The target is a bacterial acylphosphatase: MKLAEILVTGKVQGVWFRDFVKKNADVLNINGWVKNNNNGTVSITVEGKEKEIDRLIDKIKIGSLLSKVENVEVNWQPCFNKYNSFKIIR

The starting binder is a nanobody: QVQLQESGGGLVQAGGSLRLSCKASGIILRPYVVTWYRQAPGKERELVALITRRGNIRTVDSVKGRFTISRDNVQNTVYLEMNNLKPEDTAVYYCNAFNWIRNAEYWGQGTQVTVSS

Backbone model:
Amino acid sequence: MKLAEILVTGKVQGVWFRDFVKKNADVLNINGWVKNNNNGTVSITVEGKEKEIDRLIDKIKIGSLLSKVENVEVNWQPCFNKYNSFKIIR
Amino acid sequence: QVQLQESGGGLVQAGGSLRLSCKASGIILRPYVVTWYRQAPGKERELVALITRRGNIRTVDSVKGRFTISRDNVQNTVYLEMNNLKPEDTAVYYCNAFNWIRNAEYWGQGTQVTVSS
């Protein structure tokens, strides 16, 4: 089990991107959250099995249909089992 | 006491150049996403450009090719180099620092850029 703190840059707000991330996280049994930042980036924090988080990161790099993901930055941390679901934070 | 101090604004003729600086004190800027915003009179504040801690850059289409953001972590400073300035670039320019891991955010007080025709 690992924790990943992820920053996504690009055309990633107003394009159903947070819904795309939540859908993929739920399928992969990954808990955490996704949030639109005021600077147009998207923050994601996830806990799960490392290989499932890697699969989620691959999906994030592809992005939702109308999005254009320019960069994905990942900071790995030990897992502390903070989360029991995956939520979109407004 | 954290401060972001913008400088380098002023009056310039259309087609001219300015270099804005955002110098931080009280924090180390390196882990922050630093964003330049601008606000023209009677308009909403809008994003201009950002640079992440790893140096990835996003620049809005209206200034792409004319504005360049960069960072100098040794000087604890982020720059916005503005070339081929147009009257529509006239605004107060604000520096913002956001640490997306710690959810910390700081704003500068702004510097005026005025582009005469």

The site is mostly a surface of target strands, including Glu5 to Lys11, Trp33 to Asn37 and Glu70 to Asn75, plus the loop residues Asn38 and Asn39. The binder meets it with CDR2, CDR3 and a few neighbouring residues. Numbering is sequential along each chain, with no antibody scheme. Nothing is measured in the lab: a prediction model supplies every structure and judges every replacement.

The first round changes the binder's asparagine 56 to alanine, in CDR2, where the amide hydrogen-bonds to target Asn71 and Glu73. The replacement is expected to help and becomes the running best. Alanine gives up both bonds but still rests on Asn71, so those bonds may not repay the cost of shedding water.

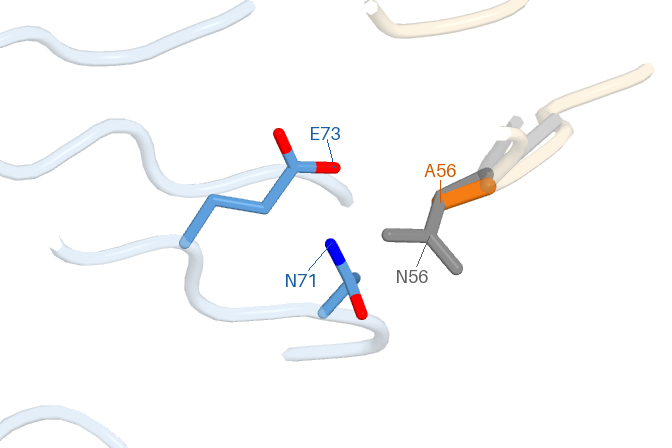
Asparagine 56 to alanine beside target Asn71 and Glu73, with the old side chain gray, the new one orange and the target blue. In every panel, a dashed line is a polar contact in that particular model; some don't hold up in repeat predictions, and the text doesn't count them.

Round two combines alanine 56 to threonine, against target Asn71, with phenylalanine 98 to leucine, in CDR3 against target Asn37. Predicted affinity decreases sharply. Threonine restores the two hydrogen bonds and leucine still touches Asn37. The polar group or the missing ring could be responsible.

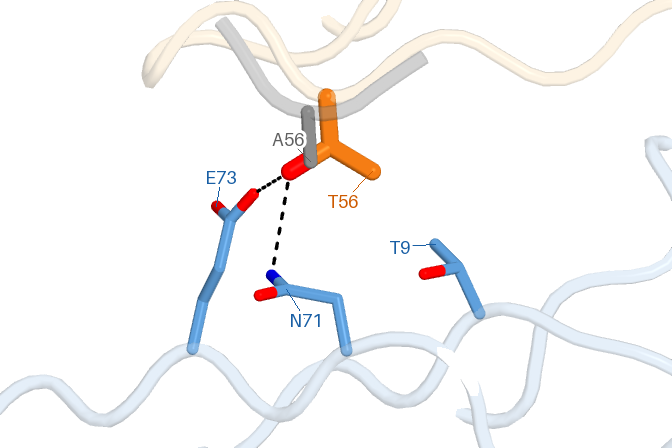
Alanine 56 to threonine, with target Thr9, Asn71 and Glu73.

Next come phenylalanine 98 to arginine, over target Asn37, and tryptophan 100 to tyrosine, where the indole covers target Glu5, Ile6 and Leu7. The pair scores far below the running best. The model cannot place this binder reliably, so there are no new contacts to interpret.

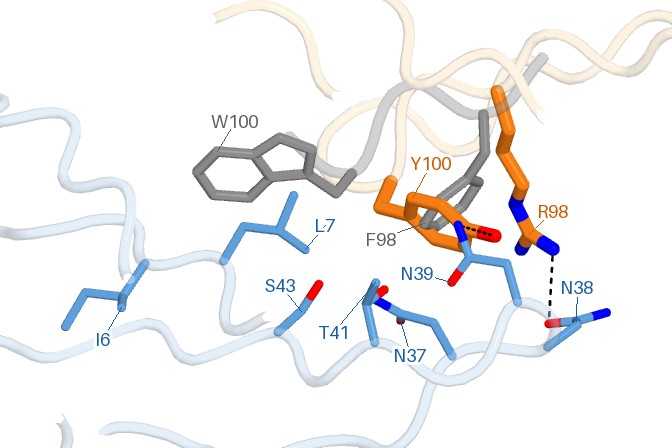
Phenylalanine 98 to arginine and tryptophan 100 to tyrosine, near target Ile6, Leu7 and Asn37.

Round four takes isoleucine 101 to leucine and glutamate 105 to proline, both in CDR3. The isoleucine lies on target Glu5 and Asn75, while the glutamate grazes Asn38. Together they are expected to hurt badly. Leucine keeps only Glu5, and proline makes no lasting contact and may strain the loop.

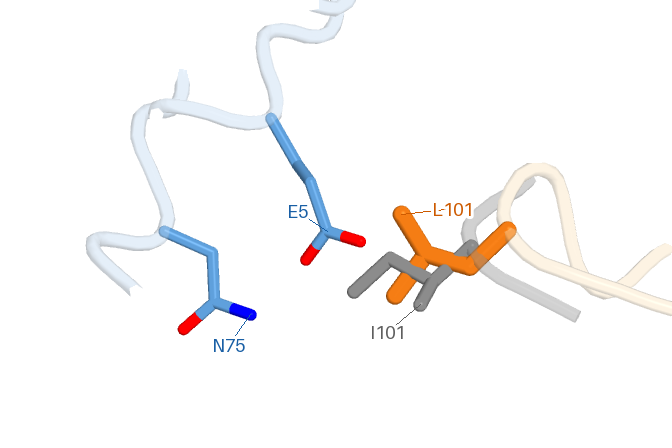
Isoleucine 101 to leucine, with target Glu5 and Asn75.

In round five, arginine 58 to tyrosine alters a CDR2 residue lying on target Thr9 and Gly10, and tryptophan 100 to phenylalanine alters the cover over Glu5 to Leu7. Predicted affinity decreases steeply, and the docking becomes uncertain. Either the lost charge or the smaller ring might explain it.

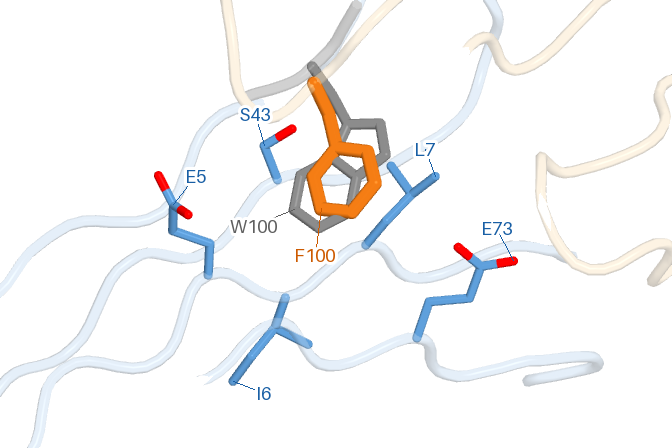
Tryptophan 100 to phenylalanine, with target Glu5, Ile6 and Leu7.

Round six tries arginine 58 to aspartate, by target Thr9 and Gly10, with glutamate 105 to serine, at the edge of Asn38. This scores below the running best. Aspartate hydrogen-bonds to the Gly10 backbone, serine finds no steady partner, and the binder's Leu50 leaves target Asn39. An acid near target Glu70 is plausibly unwelcome.

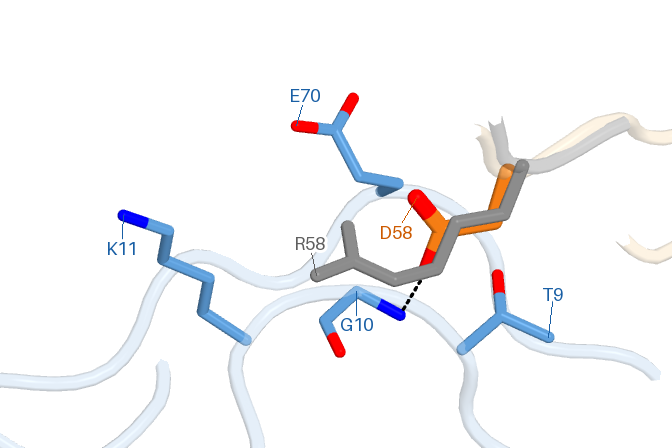
Arginine 58 to aspartate, with target Thr9, Gly10, Lys11 and Glu70.

Phenylalanine 98 to histidine follows on its own, changing the ring against target Asn37. It is expected to hurt. Histidine keeps that contact, so the contacts do not explain the loss.

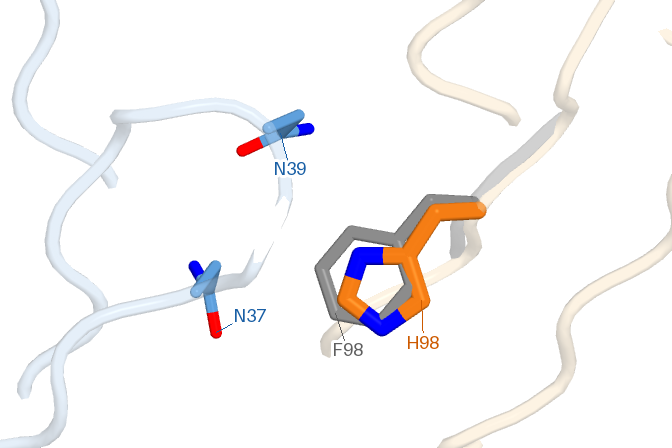
Phenylalanine 98 to histidine, with target Asn37 and Asn39.

Round eight pairs arginine 54 to glycine with phenylalanine 98 to leucine. The CDR2 arginine lies along target Glu73 and hydrogen-bonds to the Val74 backbone, and the ring sits on Asn37. Predicted affinity decreases. Leucine still meets Asn37 and glycine bonds to Glu73 through its backbone, but the binder's Thr52 stops packing there, perhaps leaving that edge thinly covered.

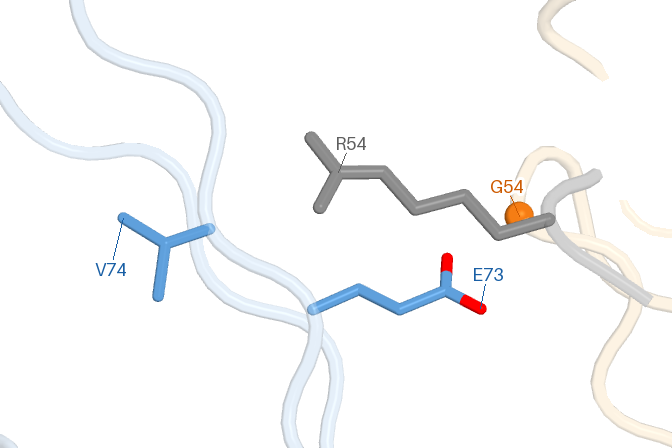
Arginine 54 to glycine, with target Glu73 and Val74.

Round nine makes phenylalanine 98 to tyrosine, at target Asn37, and tryptophan 100 to lysine, at Glu5 to Leu7. The design scores far below the running best and has no dependable binding mode. A flexible, charged chain is probably a poor substitute for a broad ring over Leu7.

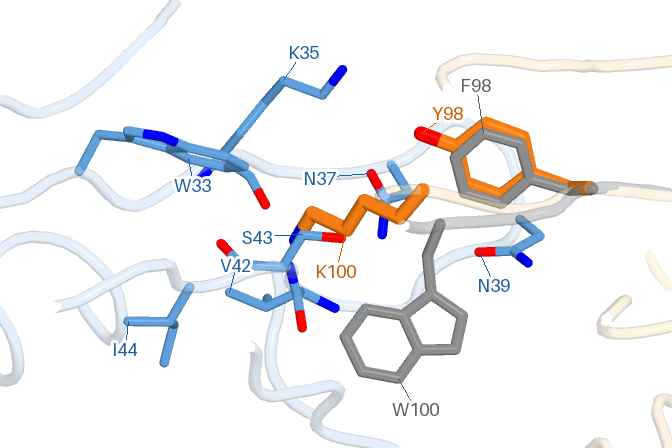
Phenylalanine 98 to tyrosine and tryptophan 100 to lysine, laid onto the earlier pose near target Trp33, Lys35 and Asn37.

Round ten couples arginine 53 to lysine, at a CDR2 position that only brushes target Glu73, with phenylalanine 98 to tyrosine, on Asn37. The combination is expected to hurt. Lysine stays peripheral and tyrosine actually adds a hydrogen bond to Asn37, so the contacts offer no clear cause.

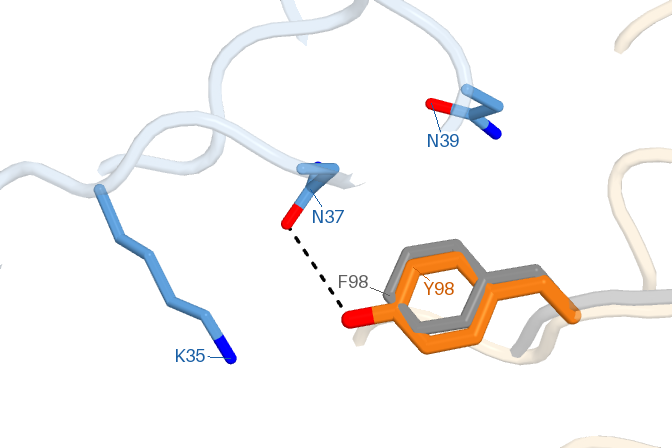
Phenylalanine 98 to tyrosine, with target Lys35, Asn37 and Asn39.

Then arginine 58 to tyrosine, at target Thr9 and Gly10, is joined by phenylalanine 98 to isoleucine, at Asn37. Predicted affinity decreases greatly, with no convincing complex. Both variants carrying Tyr58 behave this way, which casts suspicion on it without isolating it.

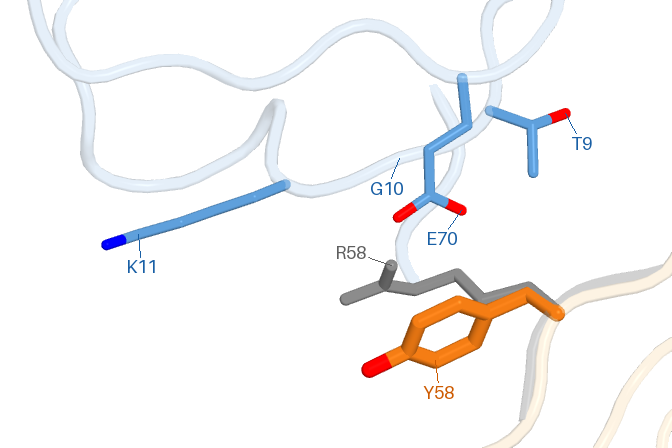
Arginine 58 to tyrosine, laid onto the earlier pose beside target Thr9, Gly10 and Glu70.

Round twelve uses phenylalanine 98 to leucine and tryptophan 100 to leucine, removing the rings over target Asn37 and Glu5 to Leu7. It scores far below the running best, and the binder's placement is unresolved. Other Leu98 variants still dock, which suggests that losing the indole contributes.

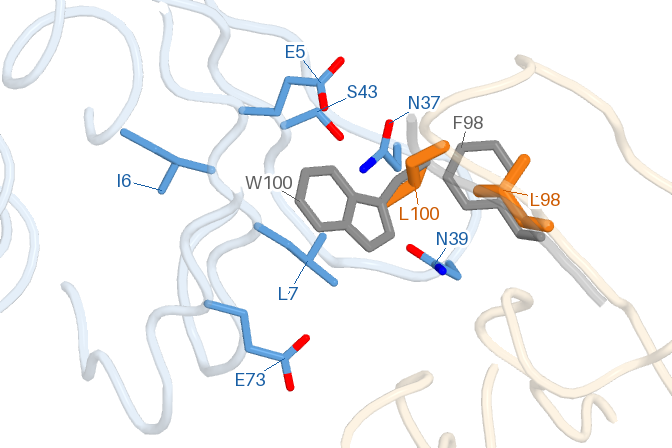
Phenylalanine 98 and tryptophan 100 each to leucine, near target Glu5, Leu7 and Asn37.

Round thirteen brings phenylalanine 98 to histidine, on target Asn37, together with asparagine 99 to histidine, at a position with no stable target contact. Predicted affinity increases greatly, and both replacements are carried forward. His98 stays on Asn37 and His99 still has no steady partner, but the binder's Trp100 gains target Asn75 and a backbone hydrogen bond to Ser43, while its Ile101 reaches target Trp33. The binder's Leu47 and Leu50 loosen from target Asn39, and its Arg58 from Thr9. Since His98 alone scores lower, His99 makes the difference in this pairing, possibly by reshaping CDR3.

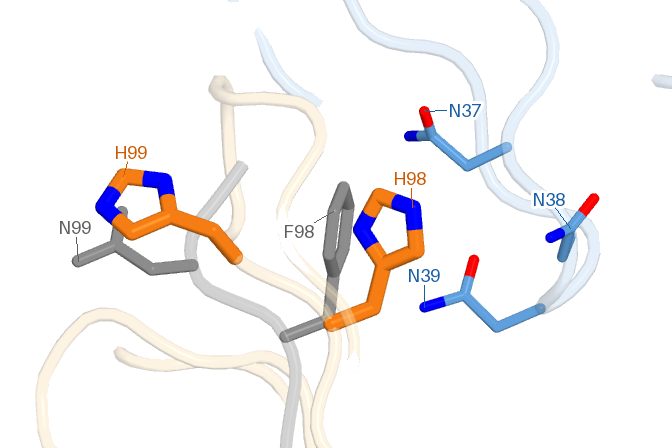
Phenylalanine 98 and asparagine 99 each to histidine, with target Asn37, Asn38 and Asn39.

Round fourteen changes leucine 50 to isoleucine and arginine 58 to phenylalanine. The CDR2 leucine skims target Asn39 and Thr41, while the arginine now holds the Gly10 backbone and forms a salt bridge with Glu70. The pair is expected to hurt severely, and no trustworthy pose emerges. Phenylalanine's ring can supply neither polar interaction, a likely part of the loss.

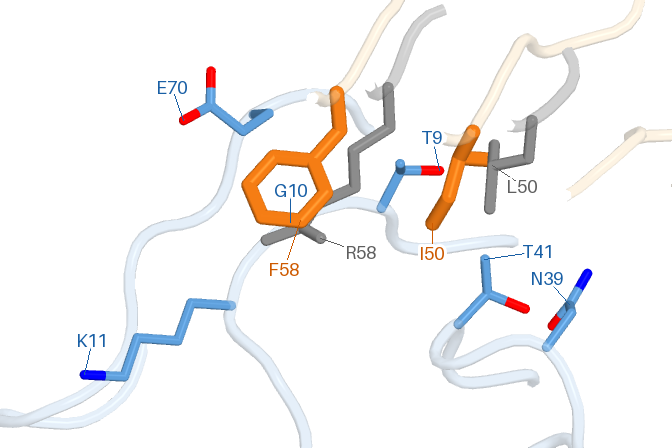
Leucine 50 to isoleucine and arginine 58 to phenylalanine, near target Gly10, Asn39, Thr41 and Glu70.

In round fifteen, arginine 54 to leucine, at target Glu73 and Val74, accompanies alanine 56 to tyrosine, at Asn71. This scores above the running best and takes its place. Leucine keeps the packing on Glu73 without the Val74 bond. Tyrosine spreads over Thr9, Glu70 and Asn71 and hydrogen-bonds to Glu70, while the binder's Arg58 regains target Thr9 and its Ile101 adds Ile6. The wider coverage is a plausible cause, though the two replacements are not separated.

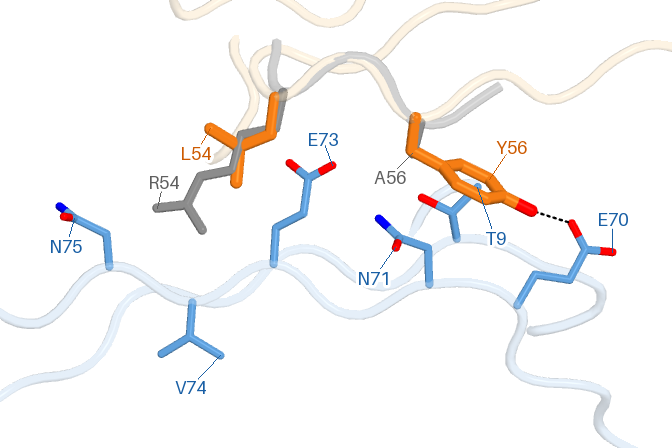
Arginine 54 to leucine and alanine 56 to tyrosine, with target Thr9, Glu70, Asn71 and Glu73.

Round sixteen tests arginine 58 to lysine, at the residue engaging target Thr9, Gly10 and Glu70. Predicted affinity is essentially unchanged, and arginine stays. Lysine only skims those three residues, so a positive charge nearby may matter more than the exact bonds.

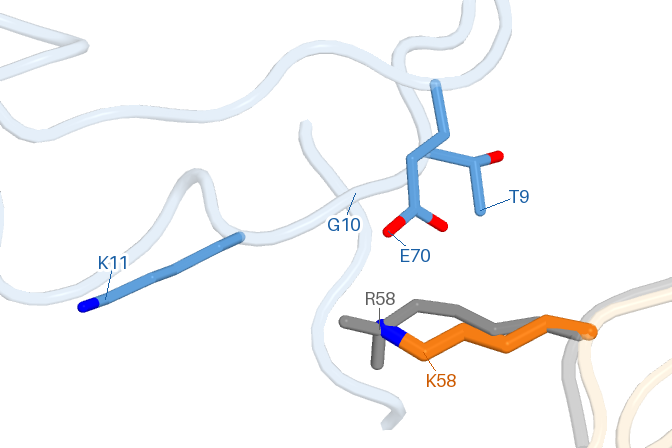
Arginine 58 to lysine, with target Thr9, Gly10 and Glu70.

Round seventeen joins leucine 50 to glycine, loosely near target Thr9, Asn39 and Thr41, with tyrosine 56 to tryptophan, on Thr9, Glu70 and Asn71. Predicted affinity decreases. Glycine holds no contact, and tryptophan covers the same patch without the Glu70 bond. The binder's His98 gains target Asn39, but its Arg58 loses Thr9 and Gly10, perhaps crowded by the larger ring.

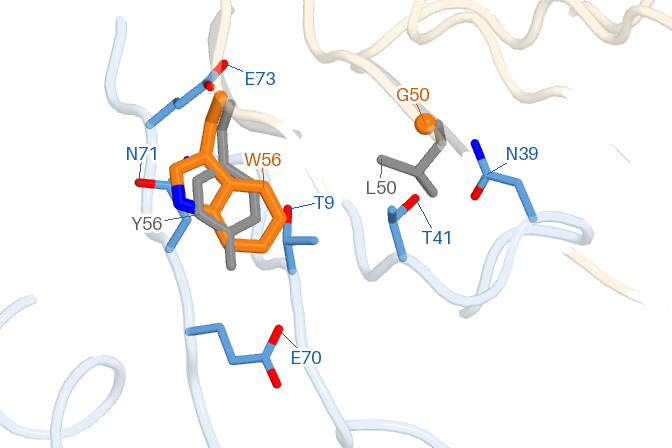
Leucine 50 to glycine and tyrosine 56 to tryptophan, near target Thr9, Asn39, Glu70 and Asn71.

Round eighteen makes threonine 52 to lysine and leucine 54 to valine. Both CDR2 residues lie against target Glu73, and the threonine also hydrogen-bonds to it and touches Leu7. They are expected to hurt greatly, leaving the pose in doubt. Lysine may be too long for the threonine's niche, though valine could share the blame.

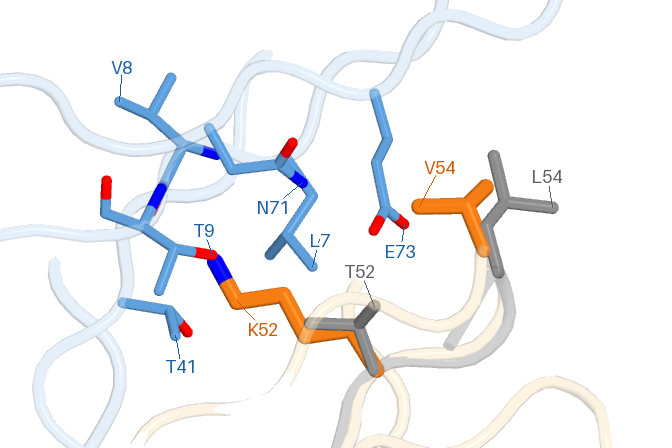
Threonine 52 to lysine and leucine 54 to valine, laid onto the earlier pose near target Leu7 and Glu73.

Round nineteen changes tyrosine 56 to arginine, over target Thr9, Glu70 and Asn71. It scores below the running best. Arginine keeps only Asn71, and the binder's Arg58 slips off Thr9. Even beside acidic residues, the ring's coverage and hydroxyl seem worth more than another charge.

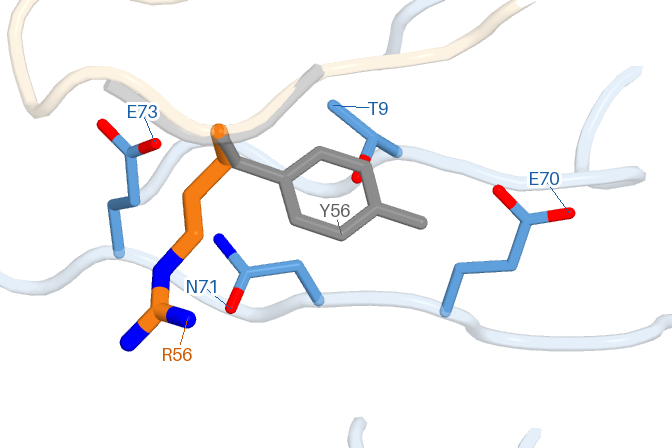
Tyrosine 56 to arginine, with target Thr9, Glu70, Asn71 and Glu73.

The best design comes from round fifteen and carries Leu54, Tyr56, His98 and His99. It has a confidently modelled interface and scores far above the start: QVQLQESGGGLVQAGGSLRLSCKASGIILRPYVVTWYRQAPGKERELVALITRLGYIRTVDSVKGRFTISRDNVQNTVYLEMNNLKPEDTAVYYCNAHHWIRNAEYWGQGTQVTVSS

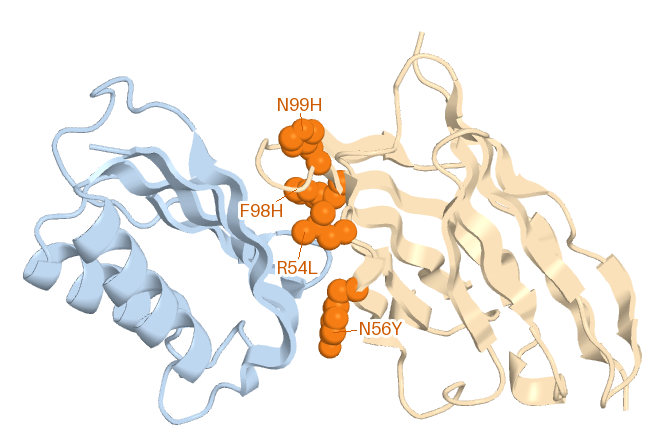
The final complex, with the target pale blue, the binder pale orange and the changed side chains as orange spheres.

Against this target, the predictions favor two anchoring patches. In CDR3, the binder's Trp100 covers target Glu5 to Leu7 and Asn75, with Ile101 beside it on Glu5, Ile6 and Trp33. His98 suits target Asn37 when accompanied by His99, which appears to act indirectly. In CDR2, they favor a small hydroxyl-bearing residue at 52 for target Leu7 and Glu73, leucine at 54 along Glu73, tyrosine at 56 across Thr9, Glu70 and Asn71, and arginine or lysine at 58 near Glu70.

They argue against replacing Trp100, putting an acid or a ring at 58, or lengthening 52, although each of these is tested only alongside another replacement. They also disfavor arginine at 56, and an extra hydrogen bond is no guarantee of higher predicted affinity.